Substitutions in a minibinder against a Chitinophaga DUF7674 protein

The target was a DUF7674 domain-containing protein from Chitinophaga.

Target sequence: MINQYEVPALIEDTVPVLRKALHQFPAVFHIYETVTCLSNYTLQQLRERHYSRAMPCLQLAGRLYERGNAVVKSAIEAHFLPALSAIPVADAVNRIKLYSLIPASLYNQFIQQQLSGHTQINPQ

Starting minibinder sequence: SEEEAMEKFVREVEKLLDEEDARQLRGRFDAYRANRRAGASEEVVDVMLADLRADLEEVAEELG

A model of the two together, with the target as the first chain:
Amino acid sequence: MINQYEVPALIEDTVPVLRKALHQFPAVFHIYETVTCLSNYTLQQLRERHYSRAMPCLQLAGRLYERGNAVVKSAIEAHFLPALSAIPVADAVNRIKLYSLIPASLYNQFIQQQLSGHTQINPQ
Amino acid sequence: SEEEAMEKFVREVEKLLDEEDARQLRGRFDAYRANRRAGASEEVVDVMLADLRADLEEVAEELG
């Protein structure tokens, strides 16, 4: 099981370019800001269609969600998954590419969040 | 069933796509199948299926 104090090192090992950003604050004590760094970078790569750079980020987020403790899972749900929902993908081919990169376990939770946000219908 | 019908549709659309995009489409279908077989809720599986169907219909309309 991965705890929140291990997450900054895992991000730096997987995405070395983020080392500088993570050293701008005490990341081991700020799990939500740490995960936000990963999500912002991932979103930027997906918007620029750098799928080879985004794939390790999505795989890491999937591992953090599968193997993380409750705090880590909560950070992925709160700060990583919403970034994926914000990506505007106008055509079906690029949506296929994007969704194929999402690990199966993360895909489940991604859909769960869409249902929670889209199922709030006024029952009048 | 729905999984079988969707796989048939996936095979049809794969013919319209280049090799890399076809592989990615297959990967997305496999993720849906994995969630279905792992016991994901019917509501989640239905959304995955509906989203995939809509994208496949759009690709078939644009490229077919």
């Amino acid at each position: 099981m991965i705890n929140q104090y291990e997450v900054p090192a895992l991000i730096e090992d997987t995405v070395p370019v983020l080392r500088k950003a993570l050293h701008q604050f005490p990341a081991v004590f700020h799990i939500y800001e740490t995960v936000t760094c990963l999500s912002n970078y991932t979103l930027q790569q997906l918007r620029e269609r750098h799928y080879s750079r985004a794939m390790p980020c999505l795989q890491l987020a999937g591992r953090l969600y599968e193997r993380g403790n409750a705090v880590v899972k909560s950070a992925i749900e709160a700060h990583f998954l919403p970034a994926l929902s914000a990506i505007p993908v106008a055509d079906a081919v690029n949506r296929i590419k994007l969704y194929s990169l999402i690990p199966a376990s993360l895909y489940n939770q991604f859909i769960q969040q869409q249902l929670s946000g889209h199922t709030q219908i006024n029952p009048q | 069933s729905e999984e079988e019908a969707m796989e048939k549709f996936v095979r049809e659309v794969e013919k319209l796509l280049d090799e890399e995009d076809a592989r990615q489409l297959r990967g997305r279908f496999d993720a849906y199948r994995a969630n279905r077989r792992a016991g994901a809720s019917e509501e989640v599986v239905d959304v995955m299926l509906a989203d995939l169907r809509a994208d496949l219909e759009e690709v078939a309309e644009e490229l077919g």

All structures and effects on binding described here came from computation, and none was measured.

Step 1. Q24D replaced Gln24, which lay in the binder's second helix against the target's Lys97 and Ser100. By the model, the variant was far more likely to bind. Asp24 kept both contacts and formed a salt bridge with Lys97, as did the binder's Glu20, one turn away. Surrounding the lysine with negative charge probably explained the gain. This design became the reference, the best so far, on which later substitutions were made and against which they were judged.

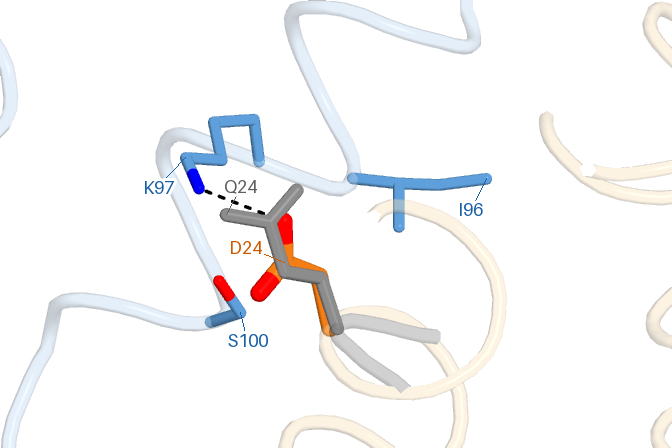
Q24D beside target Ile96, Lys97 and Ser100, with the old side chain in gray, the new one in orange and the target's residues in blue. Only one of the repeated predictions is pictured each time, with dashes for its possible hydrogen bonds; the discussion ignores those that don't recur across predictions.

Step 2. In the binder's third helix, Val44 rested against the target's Ile111 and Gln112, and V44S exchanged it for a small polar residue. The model rated this design much less likely to bind than the reference and could not place it reliably on the target. Serine probably offered too little nonpolar surface to cover Ile111, and valine stayed.

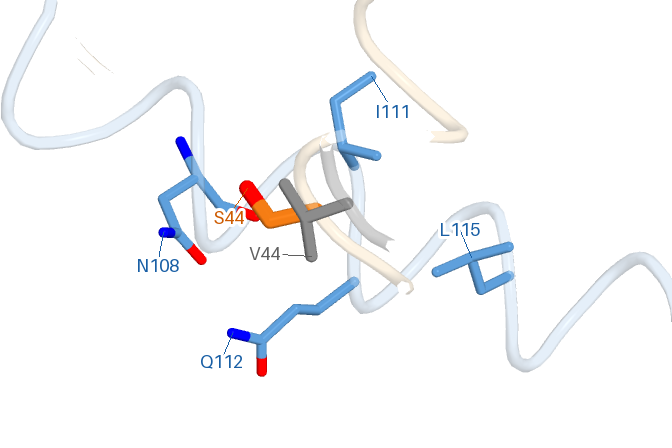
V44S, superimposed on the reference pose, with target Asn108, Ile111, Gln112 and Leu115.

Step 3. E43R reversed the charge of the neighboring binder residue, Glu43, which touched the target's Leu115. The predicted likelihood of binding hardly moved, so the reference was kept. Arg43 touched Leu115 too. Both side chains have methylene groups that can lie against a leucine, which may be why the charge at the tip mattered little.

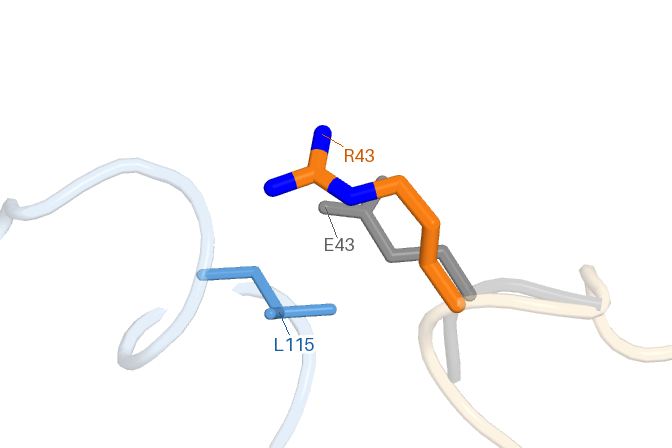
E43R next to the target's Leu115.

Step 4. D24F put an aromatic ring in place of the binder's Asp24, which contacted target Ser100 and paired with Lys97. The variant came out about as likely to bind as the reference in the model and was not adopted. Phe24 lay against target Lys97, Ser100 and now Leu101, while binder Arg28 picked up a contact with Ser100. The salt bridges from binder positions 20 and 24 were gone, as was a hydrogen bond from binder Glu58 to the backbone of target Ala92. The added packing may have roughly repaid those polar losses.

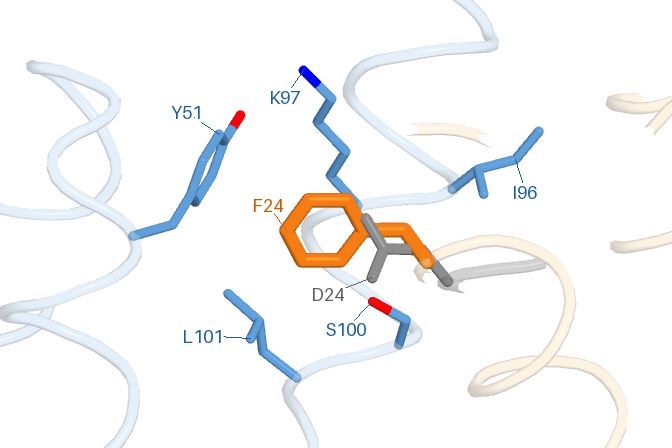
D24F among target Tyr51, Ile96, Lys97, Ser100 and Leu101.

Step 5. E43Y swapped the binder's Glu43, beside target Leu115, for tyrosine. Binding became far less likely, by the model, and glutamate was retained. Tyr43 still touched Leu115, and binder Met48 gained a contact with target Asn108, so the contacts did not explain the drop.

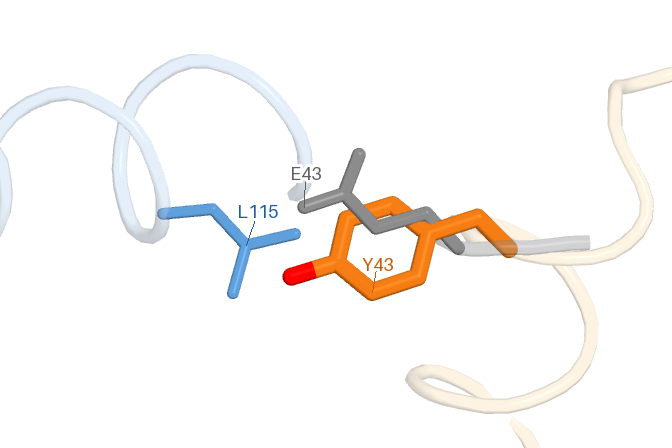
E43Y alongside the target's Leu115.

Step 6. Asn35, in the binder's second helix, made a hydrogen bond to the backbone of target Ala104, and N35D turned its amide into a carboxylate. The result was much less likely to bind, according to the model, and was set aside. No dependable bound structure emerged. Asparagine can donate a hydrogen bond to a backbone carbonyl, whereas charged aspartate cannot, so the loss of a donor was a plausible cause despite the nearly identical shape.

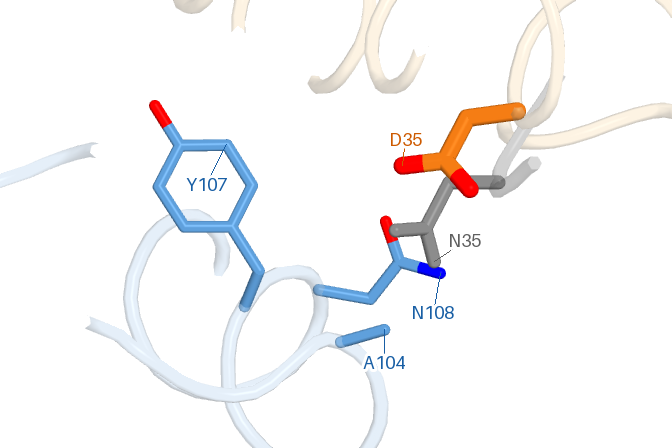
N35D with target Ala104, Tyr107 and Asn108.

Step 7. L25Y enlarged Leu25, a residue of the binder's second helix that leaned on target Ile96. The model judged the variant far less likely to bind and left its position on the target uncertain. Leucine and isoleucine make a compact aliphatic pairing, and a longer, rigid ring carrying a hydroxyl probably did not fit the same space. The reference kept leucine.

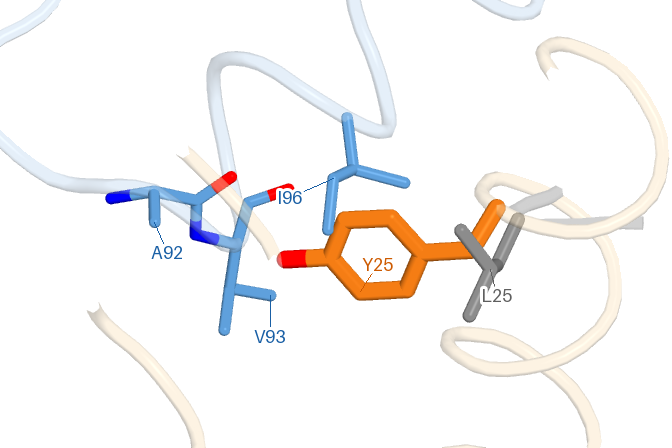
L25Y, overlaid on the reference pose, near target Ala92, Val93 and Ile96.

Step 8. The binder's Met48 reached from the third helix to target Tyr107 and Ile111, and M48V shortened it. Predicted chances of binding fell sharply, so methionine remained. There was no trustworthy complex to inspect, but valine may have been too short to span both target residues. Its branch close to the backbone also suits a helix less well.

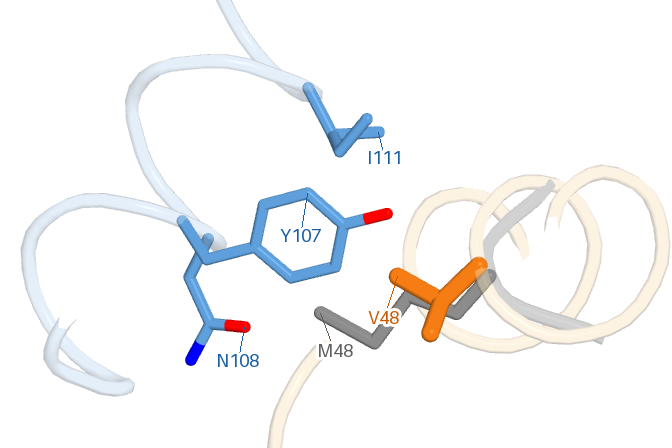
M48V facing target Tyr107, Asn108 and Ile111.

Step 9. V59R introduced a long, positive side chain at Val59, late in the binder's third helix, where it had touched target Ala92. This design was far less likely to bind, by the model, and was dropped. Its binding arrangement was unresolved. Arginine may have been too bulky there, or its charge may have been unwelcome near a target helix bearing Arg95 and Lys97.

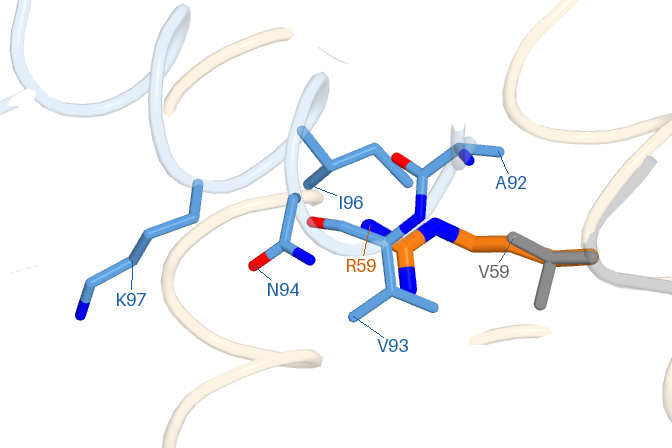
V59R, placed on the reference pose, with target Ala92, Val93, Asn94, Ile96 and Lys97.

Step 10. D55E added one methylene to Asp55 in the binder's third helix, which formed a salt bridge with target Arg95 and also sat against Ala92 and Ile96. The model found binding much less likely and settled on no clear complex. Since the charge was unchanged, geometry was the likely issue: the shorter aspartate could apparently meet Arg95 while fitting closely against its neighbors. Aspartate was kept.

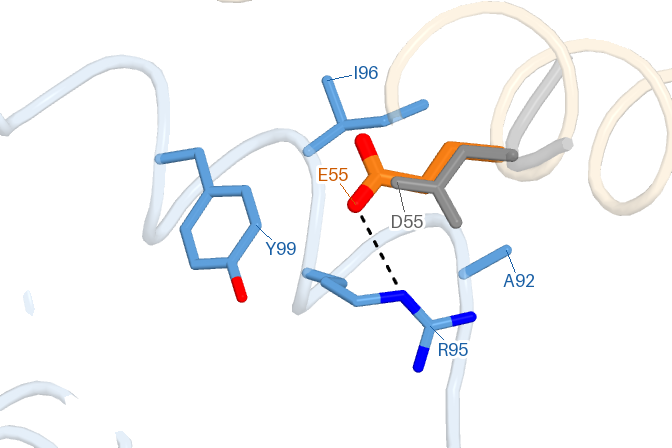
D55E amid target Ala92, Arg95, Ile96 and Tyr99.

Step 11. D24R reversed the charge of binder Asp24, the partner of target Lys97 and Ser100. By the model, this made the design far less likely to bind, and the reference stood. Arg24 touched only Ser100, and binder Glu20 also lost its salt bridge to Lys97. Phenylalanine had given up the same bridges but packed against Lys97 and Leu101 on the target. Arginine offered no such compensation and probably repelled the lysine.

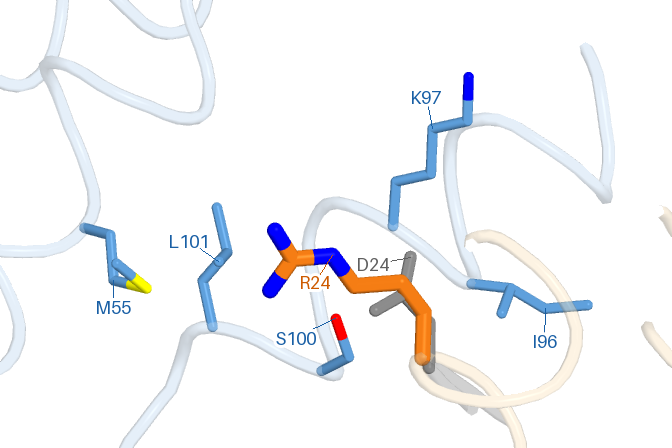
D24R with target Met55, Ile96, Lys97, Ser100 and Leu101.

Step 12. Arg28, in the binder's second helix, lay against target Tyr99, and R28M replaced it with a flexible, uncharged side chain. The variant was much less likely to bind in the model's estimate and was not carried forward. Met28 touched both Tyr99 and Ile96 on the target, while binder Val59 lost contact with target Ala92. These modest shifts gave no clear reason for so large a fall.

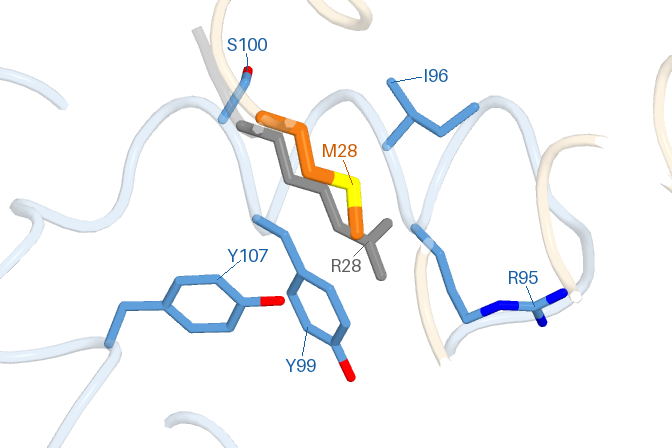
R28M near target Arg95, Ile96, Tyr99, Ser100 and Tyr107.

Step 13. M48F placed a ring where binder Met48 met target Tyr107 and Ile111. The modelled likelihood of binding dropped steeply, no convincing placement was found, and methionine again stayed. Together with the valine result, this suggested that being hydrophobic was not enough here. The site seemed to need methionine's combination of reach, slenderness and flexibility.

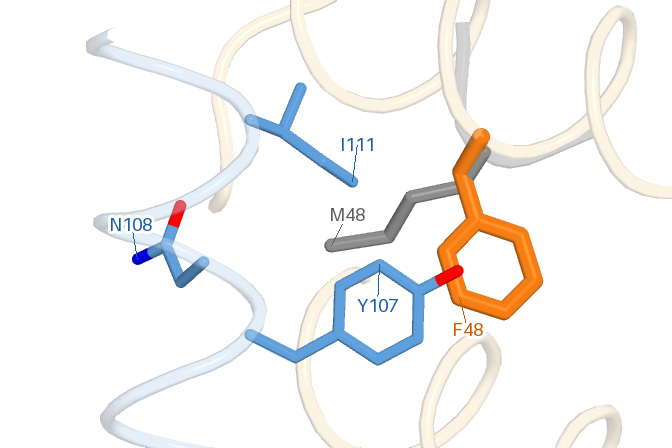
M48F opposite target Tyr107, Asn108 and Ile111.

Step 14. R28L gave the binder a branched aliphatic residue in place of Arg28, which touched target Tyr99. The design was more likely to bind, by the model, and became the reference. Leu28 contacted target Ile96, Tyr99, Ser100 and Tyr107, and binder Asn35 and Met48 both came against target Asn108. In exchange, binder Asp24, Ala31 and Val59 lost touch with target Ser100, Tyr107 and Ala92, respectively. Methionine had also removed the charge and reached Ile96, so the benefit more probably came from how leucine's shape filled this patch.

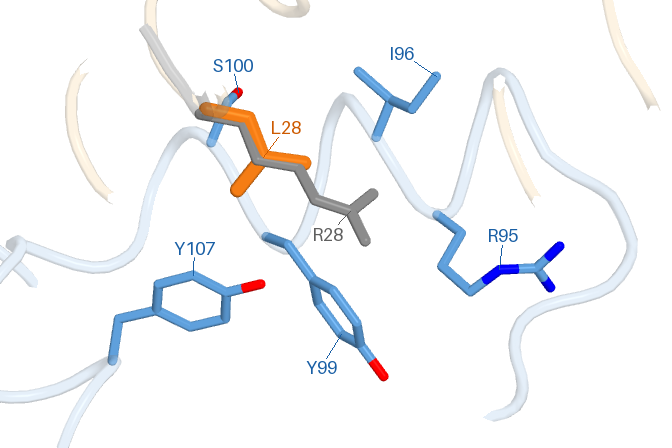
R28L among target Arg95, Ile96, Tyr99, Ser100 and Tyr107.

Step 15. One turn farther along the binder's second helix, Ala31 touched only target Ala104, and A31I increased its bulk. The model rated the variant more likely to bind, making it the new reference. Ile31 kept Ala104 and extended to target Ser100 and Tyr107, although binder Asn35 and Met48 no longer nestled against target Asn108. The larger side chain probably buried surface that alanine's methyl group had left uncovered.

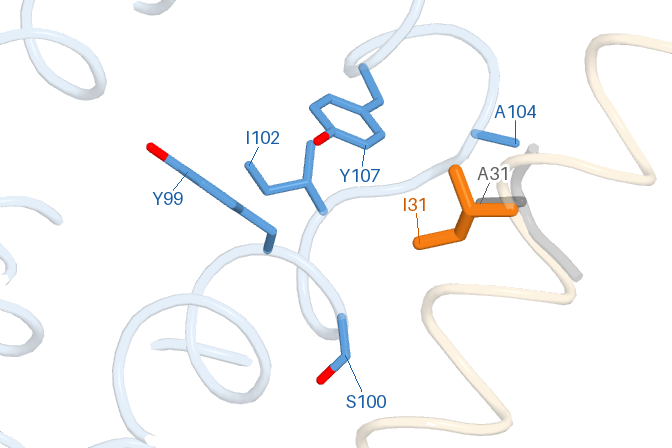
A31I beside target Tyr99, Ser100, Ile102, Ala104 and Tyr107.

Step 16. E57D shortened Glu57, a residue in the binder's third helix with no consistent target contact. Binding was predicted to be about as likely as before, and the reference was unchanged. Asp57 had no lasting partner on the target either. Exchanging the two acids had been costly at binder position 55, but here there was presumably no interface geometry to disturb.

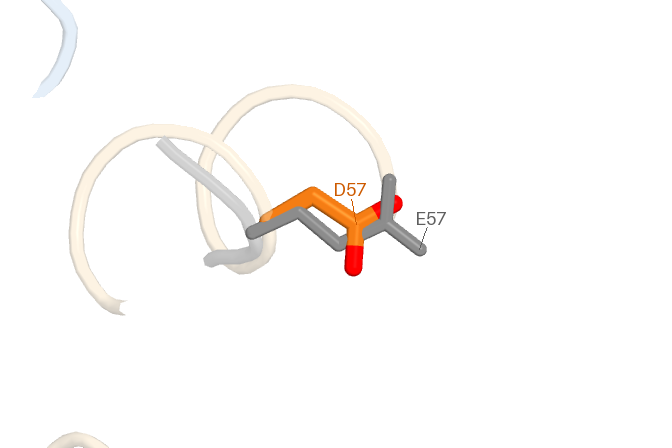
E57D, with no target residue near enough to be drawn.

Step 17. I31G removed the side chain of binder Ile31, which covered target Ser100, Ala104 and Tyr107. That left the design less likely to bind, by the model, so isoleucine was retained. Gly31 only grazed Ala104, while binder Met48 regained its contact with target Asn108. As with the comparison to alanine, filling this space appeared to help, and glycine may also have loosened the helix.

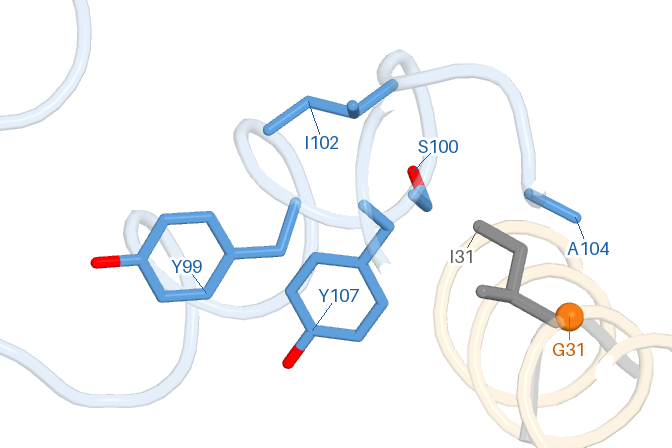
I31G with target Tyr99, Ser100, Ile102, Ala104 and Tyr107.

The best design overall was the reference from step 15, carrying Q24D, R28L and A31I, all in the binder's second helix. By the model, it was far more likely to bind than the starting design, and its interface was predicted with confidence.

Final sequence: SEEEAMEKFVREVEKLLDEEDARDLRGLFDIYRANRRAGASEEVVDVMLADLRADLEEVAEELG

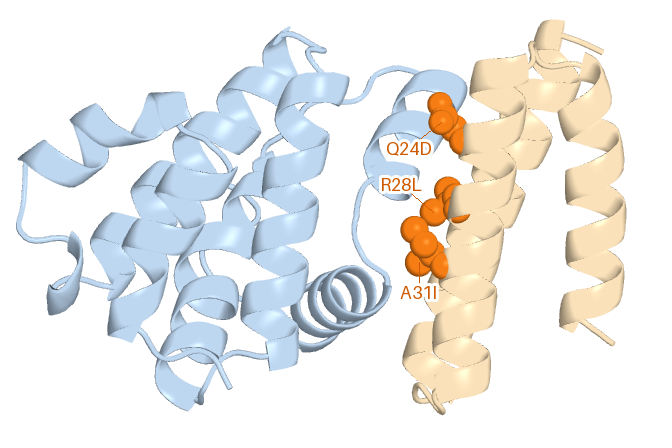
The whole final complex, with the target in pale blue, the binder in pale orange and the side chains that differ from the start as orange spheres.

Against this target, the predictions favored two binder helices presenting closely fitted nonpolar side chains, with acids placed to meet the target's positive charges. On the second helix, Glu20, Asp21 and Asp24 paired with target Lys97, and phenylalanine was a comparable alternative at position 24. Binder Leu25, Leu28 and Ile31 supplied branched aliphatic cover for target Ile96, Tyr99, Ser100, Ala104 and Tyr107. Beyond them, the amide of binder Asn35 hydrogen-bonded to target Asn108 and the Ala104 backbone.

On the third helix, the favored design kept Val44, the untested Val47 and a flexible Met48 around target Ile111, while binder Asp55 and the untested Glu58 formed salt bridges with target Arg95. Binder position 57 accepted either acid, and position 43 accepted either charge but not tyrosine. The predictions argued against arginine at binder positions 24 or 59, tyrosine at 25, methionine at 28, glycine at 31, aspartate at 35, serine at 44, valine or phenylalanine at 48, and glutamate at 55. At the closely fitted positions, they favored a particular length and shape of side chain as well as a suitable charge or hydrophobicity.